Designing a minibinder against a Mobiluncus mulieris helix-turn-helix protein

The target was a DNA-binding helix-turn-helix protein from Mobiluncus mulieris, or possibly one domain of it. Its binding site was a hydrophobic surface formed by helices and loops and bordered by charged side chains.

The target sequence was: MSNAIAVRRVRLADMARKPREIRELDKALSAILKAIWIKSGLLQKDLGDEIGVSQDRISTVLRGLSPIGVGEADALCQALGLDLLPVLAAAEWMVYGQPPEGFTRQEQIDVAALFEAAARYRD

The starting binder, 68 residues long, was: MDEEEEEEFLREARELGEEALRKFDSPDVRQRTAYILQLIARHSDLFVPDSDIAERLIADAERAAEEE

The two are predicted to dock like this:
């Protein structure tokens, strides 16, 4: 029987509102999401409206200028038609240089496609 | 951010993932669950503000295992 970690702390979001330092994973996530956003043709304002944040926040995150919250990353993935776990795996591959294990053949192909798409948008 | 709350979150995520590892014998599911736990542990500052995301990732691995 699984424990419900998610119910435990909505208040943690309030406590984490102070800006945290941008990490390499944040930059990798932003690069992946930016690459897919460009291919989508969606307006940043429409993405912002869909996930409940301003267009300025979308721009800042996609430019890699601010750390991204995992909830924001998840919402952007849903809006862009992506699954969160392959995106996180591709981002980790970009940071640490190792493809993940434990994924099916199709998932490995999907992760590699995300990894390759993001390469030209990483500083 | 409350360090005790972060430590409790990581403990609960680990317990959830370890329960999945004990229930399921599929090497692929066990490896994916282990990866997810390591991902959460390496990037706890990403997951703590929206802890339901970590739970969902672990639960998705459990559901895949139950299909075996």
């Amino acid at each position: 029987m699984s424990n419900a970690i998610a119910v435990r702390r909505v208040r943690l979001a309030d406590m984490a509102r102070k800006p945290r330092e941008i990490r390499e994973l944040d930059k990798a996530l932003s690069a992946i999401l930016k690459a897919i956003w460009i291919k989508s043709g969606l307006l940043q304002k429409d993405l912002g409206d869909e996930i409940g944040v301003s267009q300025d926040r979308i721009s800042t995150v996609l430019r890699g200028l601010s750390p991204i919250g995992v909830g924001e990353a998840d919402a952007l993935c849903q809006a862009l038609g992506l699954d969160l776990l392959p995106v996180l795996a591709a981002a980790e591959w970009m940071v640490y240089g190792q493809p993940p294990e434990g994924f099916t053949r199709q998932e490995q192909i999907d992760v590699a496609a995300l990894f390759e798409a993001a390469a030209r948008y990483r500083d | 951010m409350d360090e005790e709350e972060e430590e409790e979150f990581l403990r609960e995520a680990r317990e959830l993932g370890e329960e999945a590892l004990r229930k399921f014998d599929s090497p692929d599911v066990r490896q994916r669950t282990a990866y997810i736990l390591q991902l959460i542990a390496r990037h706890s500052d990403l997951f703590v503000p929206d802890s339901d995301i970590a739970e969902r990732l672990i639960a998705d691995a459990e559901r895949a295992a139950e299909e075996e």

On the target, Val70, Leu85 and Leu88 supplied nonpolar surface, Arg20 and Arg23 positive charge, and Asp74, Glu92 and Glu107 negative charge. All structures and binding outcomes here were computed, and none was measured. A script chose the edits, and each mutant was compared with the parent sequence, meaning the best design up to that point.

The first mutant carried p.Arg42Tyr in the binder's second helix, where the arginine had formed a salt bridge with target Glu92. Predicted affinity declined from that of the parent sequence, and the edit was dropped. The mutant could not be placed reliably on the target, but losing a positive charge opposite the glutamate was a plausible cause.

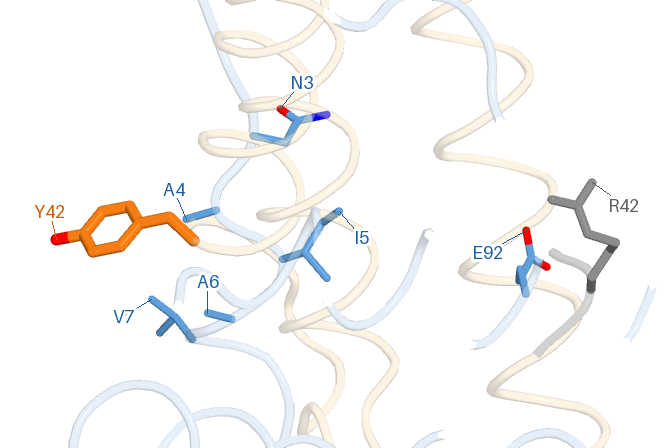
The p.Arg42Tyr mutant is laid onto the parent's pose, with the old side chain gray, the new one orange, and target residues, including Ile5 and Glu92, blue. The close-ups each come from a single predicted structure, whose polar contacts are dashed; the text follows the consensus of the predictions, so the two can differ.

In the fourth helix, p.Glu55Ser shortened a glutamate that had rested against target Ile5 and Ala6 and hydrogen-bonded to their backbone. Bearing this substitution, the binder was predicted to bind with about the same strength, and the parent sequence stayed. Serine made no lasting contact, which suggested that this hold near the target's amino terminus mattered little.

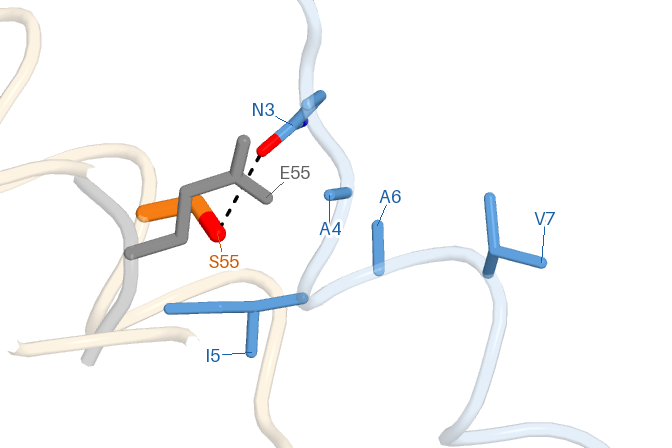
The p.Glu55Ser edit is shown with target residues Asn3 through Val7.

The next mutant combined p.Gln31Val in the second helix with p.Asp45Ser in the third. The glutamine had touched target Gly102, while the aspartate had lain against target Arg20 and formed a salt bridge with Arg23. Judged against the parent sequence, the mutant's modelled hold was looser, and neither edit was kept. Its position on the target was uncertain. Losing the salt bridge may have hurt, but the edits could not be assessed separately.

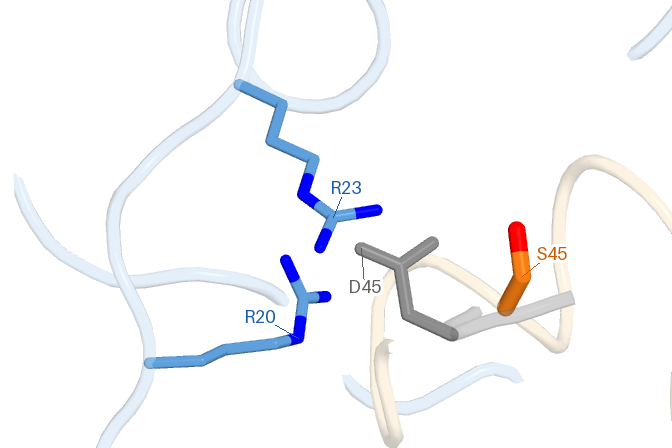
The p.Asp45Ser edit is shown with target Arg20 and Arg23.

In the second helix, p.Asp28Leu replaced an aspartate that had only grazed target Gly102. This mutant gained a great deal of predicted affinity and became the parent sequence. The leucine merely brushed target Thr104. Elsewhere, binder Arg42 gained contact with target Tyr96, while binder Gln31, Arg32 and Asp50 lost contacts with target Gly102, Leu85 and Gly71, respectively. These shifts did not explain so large a gain. Possibly it helped to remove a negative charge near the target's acidic Glu101 and Glu107.

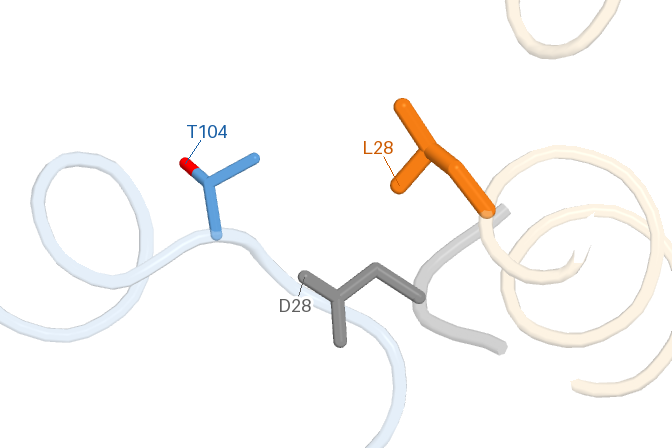
The p.Asp28Leu edit is shown with target Thr104.

Further along that helix, p.Tyr35His changed a tyrosine that had nestled against target Ala89, Pro100 and Phe103 and hydrogen-bonded to Glu92. Predicted binding after the edit was much weaker, so tyrosine stayed. No dependable arrangement of the complex emerged. The smaller, more polar histidine probably could not both cover the nonpolar patch and reach the glutamate.

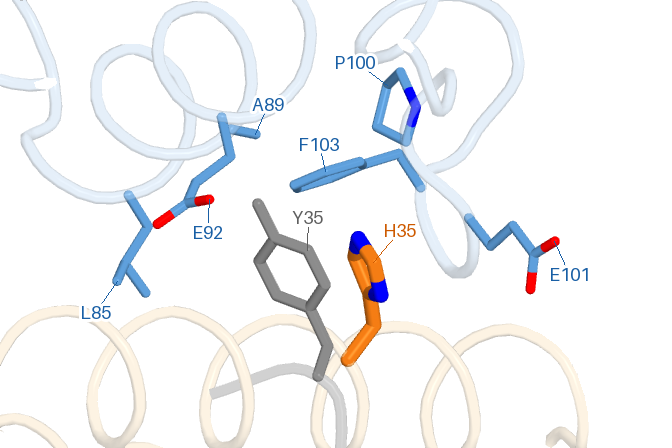
The p.Tyr35His edit is shown among target residues including Ala89, Glu92, Pro100 and Phe103.

In the third helix, p.Leu46Phe enlarged a leucine that had touched target Val70. Computed affinity improved over the parent sequence, and the edit was carried forward. Phenylalanine kept that contact and also reached target Arg20, Leu29 and Leu88, although binder Desp50 no longer touched Val70. The larger ring seemed to fill a mostly hydrophobic hollow that leucine had left partly empty.

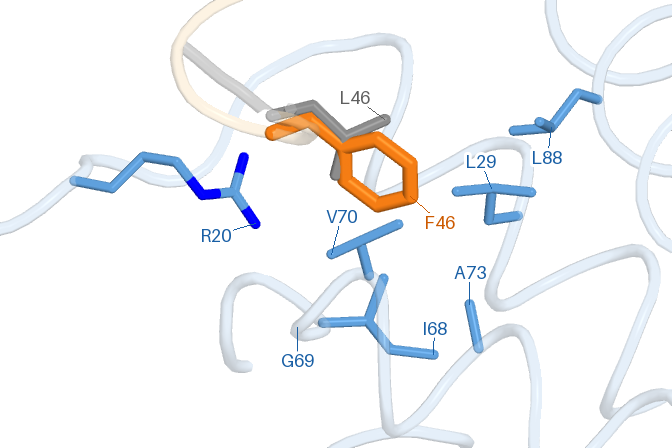
The p.Leu46Phe edit is shown among target residues including Arg20, Leu29, Val70 and Leu88.

The edit p.Tyr35Phe removed the hydroxyl that had bonded to target Glu92, leaving the ring that had met Ala89, Pro100 and Phe103. With this substitution, the binder was expected to bind less strongly, and it was set aside. Phenylalanine retained the ring contacts and lay against target Leu85 and Glu92, while binder Phe46 gained target Leu25. The added packing apparently did not make up for the hydroxyl.

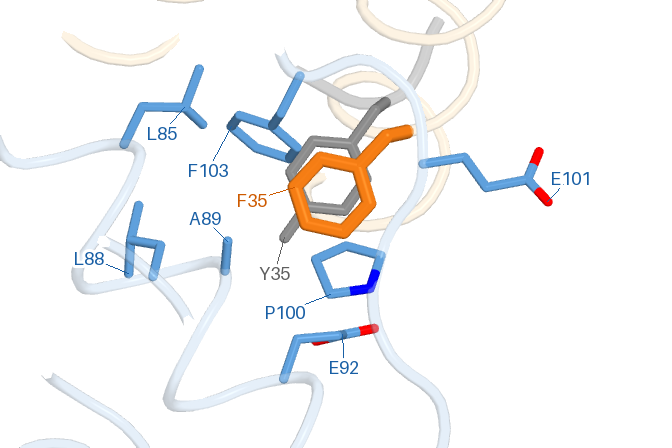
The p.Tyr35Phe edit is shown among target residues including Leu85, Ala89, Glu92 and Phe103.

Another mutant paired p.Asp45Phe with p.Ile53Tyr. The aspartate had contacted target Arg20 and paired with Arg23, and the isoleucine, in the fourth helix, had sat against target Val70 and Asp74. Relative to the parent sequence, the predicted hold was far looser, and both edits were discarded. With no trustworthy model of the complex, lost charge pairing and crowding by the new rings both remained possible causes.

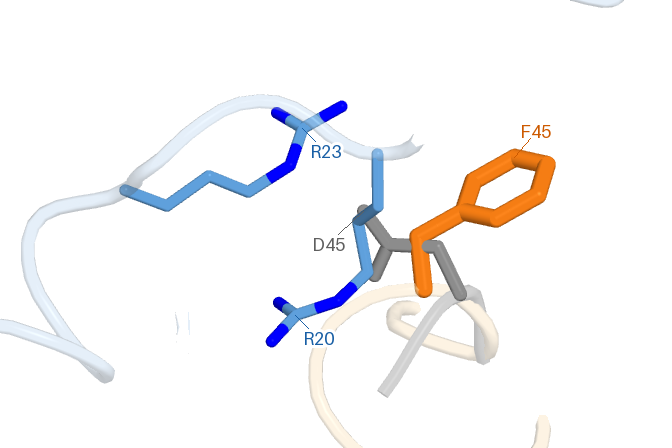
The p.Asp45Phe edit is shown with target Arg20 and Arg23, with the mutant laid onto the parent's pose.

With p.Tyr35Leu, a branched aliphatic side chain replaced the tyrosine that had spanned target Ala89, Pro100, Phe103 and Glu92. The mutant lost predicted affinity and was not kept. Leucine reached only Phe103, although binder Gln31 gained a hydrogen bond to target Glu101 and binder Arg32 regained target Leu85. Hydrophobic character alone seemed insufficient without tyrosine's reach and polar tip.

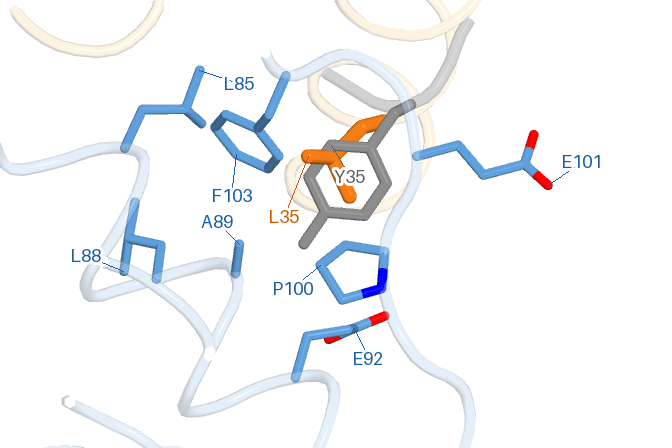
The p.Tyr35Leu edit is shown among target residues including Ala89, Glu92, Pro100 and Phe103.

Next, p.Arg32Met was combined with p.Tyr35His, both in the second helix. The arginine had touched target Gly102, hydrogen-bonded to its backbone and formed a salt bridge with Glu107, while the tyrosine had occupied its patch beside target Glu92. Modelled binding after these edits was much weaker, and the parent sequence stood. The mutant had no reliable placement. Histidine had already been damaging alone, so the methionine's share was unknown.

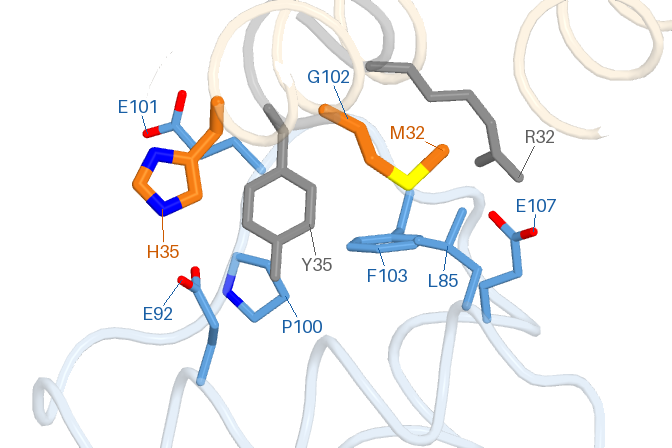
The p.Arg32Met and p.Tyr35His edits are laid onto the parent's pose, with target residues including Glu92, Gly102, Phe103 and Glu107.

The following mutant joined p.Leu28Asn to p.Glu67His. In the parent sequence, the leucine had rested on target Gly102, and the glutamate, in the fifth helix, on target Thr104. Predicted affinity showed no real departure from the parent's, and the edits were not adopted. Asparagine skimmed Gly102, histidine found no stable partner, and binder Arg32 lost its hydrogen bond to the Gly102 backbone. Tolerance of a neutral, polar residue fitted the idea that shedding charge had mattered at binder position 28, though the paired edits could have offset each other.

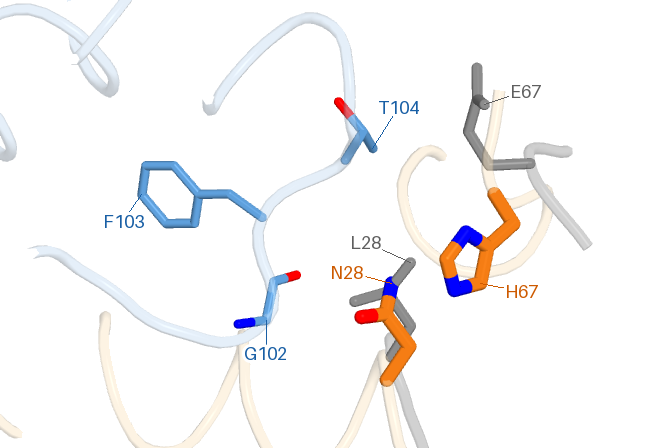
The p.Leu28Asn and p.Glu67His edits are shown with target Gly102, Phe103 and Thr104.

In the third helix, p.Phe47Gln put an amide in place of a ring that had covered target Val70 and Leu88. Carrying this substitution, the binder was predicted to bind far less strongly, so phenylalanine remained. The new contacts could not be established, but glutamine was probably a poor match for such a nonpolar surface.

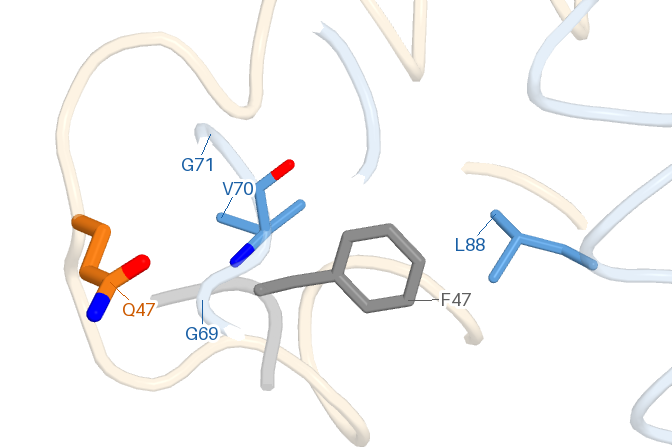
The p.Phe47Gln mutant is laid onto the parent's pose, with target Gly69, Val70, Gly71 and Leu88.

Then p.Asp45Glu lengthened the acid facing target Arg20 and Arg23, while p.Leu57Val shortened a fourth-helix residue that had touched target Leu85. Compared with the parent sequence, this mutant's computed hold was far looser, and it was dropped. No convincing bound arrangement was found. Charge and hydrophobic character were both preserved, so length or shape probably mattered at one or both positions.

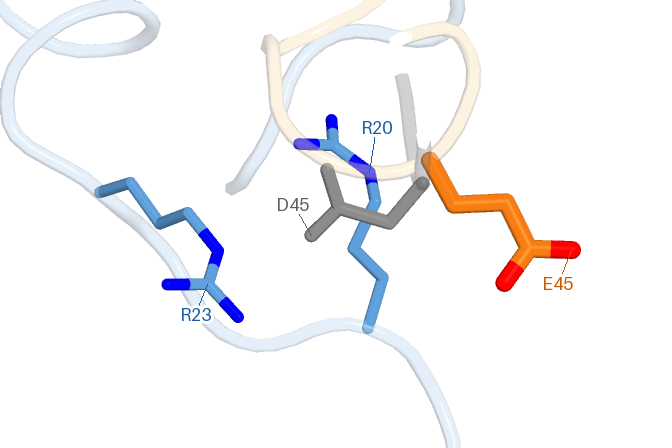
The p.Asp45Glu edit is shown with target Arg20 and Arg23, with the mutant laid onto the parent's pose.

The edit p.Leu28Ile exchanged the leucine lying against target Gly102 for its isomer. The mutant lost affinity in the prediction, and leucine was retained. Isoleucine made only glancing contact with Gly102. Since asparagine had done likewise without an evident penalty, that hardly explained the decline. Branching close to the backbone may have suited this spot in the helix less well.

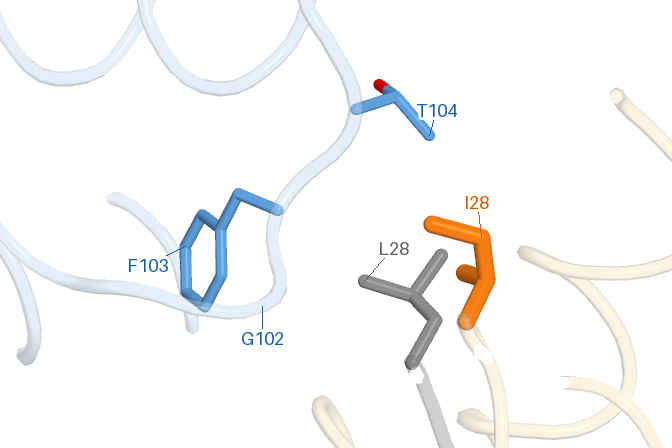
The p.Leu28Ile edit is shown with target Gly102, Phe103 and Thr104.

The edits p.Pro49Glu and p.Ser51Pro came together, in the third and fourth helices, where neither old residue had a persistent target contact in the parent sequence. Predicted binding afterward was stronger, and both were carried forward. Binder Glu49 formed a salt bridge with target Arg20, which binder Asp45 ceased to touch, while the new proline had no regular partner. Binder Arg63 also gained salt bridges with target Asp83 and Glu107. The new charge pairing may have helped, as may a proline near the start of a helix, but neither edit was tested alone.

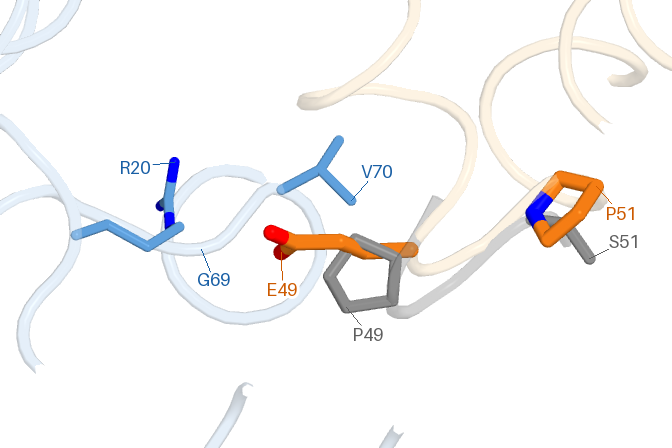
The p.Pro49Glu and p.Ser51Pro edits are shown with target Arg20, Gly69 and Val70.

Back in the second helix, p.Gln31Lys added a positive charge where glutamine had lightly brushed target Glu101 and Gly102. Computed affinity fell below that of the parent sequence, which was kept. Lysine touched the same residues just as faintly, without forming a salt bridge, and binder Arg63 lost its bridges to target Asp83 and Glu107. That distant loss may have contributed, though the local contacts did not explain it.

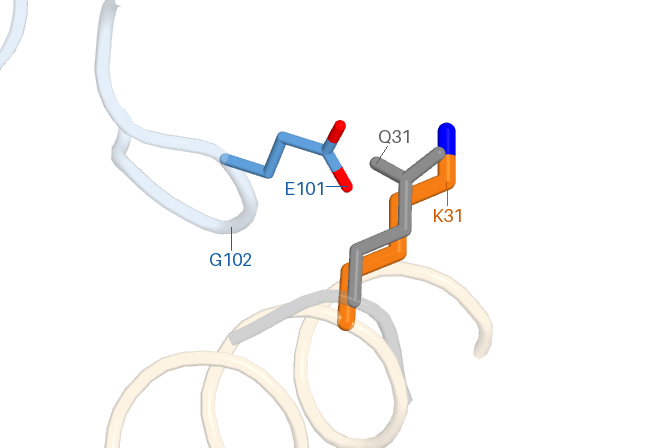
The p.Gln31Lys edit is shown with target Glu101 and Gly102.

Another mutant combined p.Tyr35Phe with p.Glu68Arg. In this parent, the tyrosine had contacted target Ala89, Pro100 and Phe103 without a hydrogen bond to Glu92, and the binder's terminal glutamate had no steady partner. Bearing both substitutions, the binder was expected to bind less strongly, and neither was kept. Phenylalanine added contacts with target Leu85 and Glu92, the new arginine remained unengaged, and binder Arg63 lost its salt bridges. The result echoed that of phenylalanine alone, but a lost hydrogen bond could not readily account for it here.

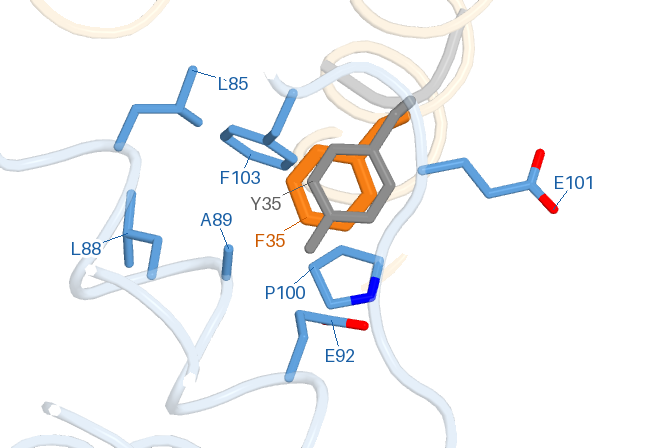
The p.Tyr35Phe edit is shown among target residues including Leu85, Glu92, Pro100 and Phe103.

With p.Arg32Lys, lysine replaced an arginine that had leaned on target Gly102 and paired with Glu107. Judged against the parent sequence, the predicted hold was looser, so arginine stayed. Lysine kept the salt bridge but lost Gly102, and binder Arg63 lost its bridges, although binder Tyr35 regained its hydrogen bond to target Glu92. Arginine's longer reach and broad, flat head seemed to offer something beyond charge.

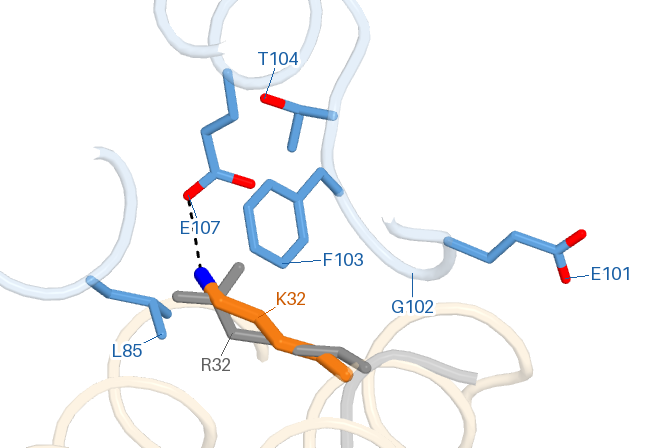
The p.Arg32Lys edit is shown among target residues including Gly102 and Glu107.

In the third helix, p.Phe46His changed the ring seated among target Leu29, Ile68, Val70 and Leu88. The mutant lost a great deal of predicted affinity and was discarded. Histidine instead hydrogen-bonded to target Arg20 and Asp26 and touched Arg20 and Leu25. Binder Asp50 regained its bond to the target Gly71 backbone, but binder Phe47 lost target Leu88 and binder Arg63 lost target Asp83. The new polar bonds apparently could not compensate for vacating the hydrophobic hollow.

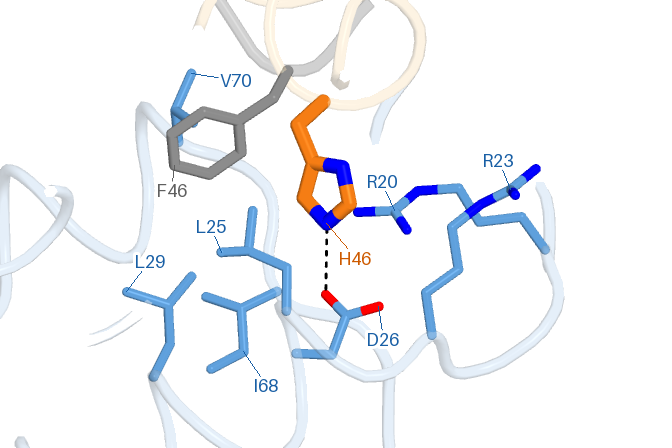
The p.Phe46His edit is shown among target residues including Arg20, Leu25, Asp26, Leu29 and Val70.

The best design overall carried p.Asp28Leu, p.Leu46Phe, p.Pro49Glu and p.Ser51Pro. Its interface was modelled with confidence, and its predicted binding was far better than that of the starting binder.

Its sequence was: MDEEEEEEFLREARELGEEALRKFDSPLVRQRTAYILQLIARHSDFFVEDPDIAERLIADAERAAEEE

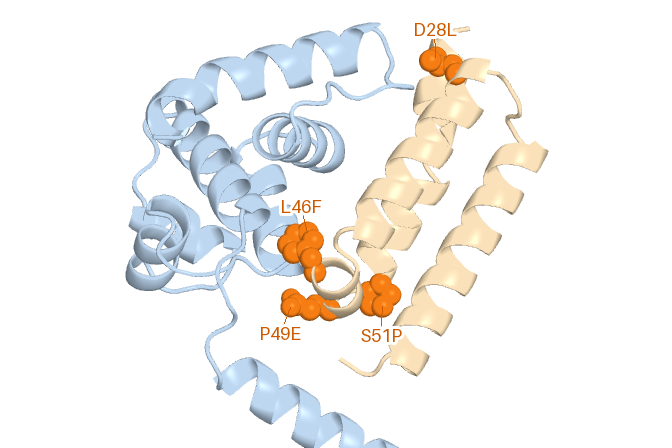
The whole final complex is shown with the target pale blue, the binder pale orange and the side chains that differ from the start as orange spheres.

So what did this target want from a binder? The predictions favored an aromatic core: phenylalanines at binder positions 46 and 47 over target Val70 and Leu88, and tyrosine at position 35 against target Ala89, Pro100 and Phe103, within reach of Glu92. Binder Ile36, Leu39, Ile53 and Leu57 extended the nonpolar surface, though none was tested alone.

Around that core, the predictions favored complementary charges. Binder Arg32 faced target Glu107 and binder Arg42 faced target Glu92, with binder Arg56 and Arg63 meeting further acidic groups. Binder Asp45 and Glu49 answered target Arg23 and Arg20, although the evidence for those acids came from paired edits. At binder position 28, leucine was preferred over aspartate or isoleucine.

The predictions argued against polar replacements for the core phenylalanines, against histidine, leucine or phenylalanine at position 35, and against lysine at position 31 or 32. Even conservative swaps could lower modelled affinity, and additional contacts did not by themselves make a better design.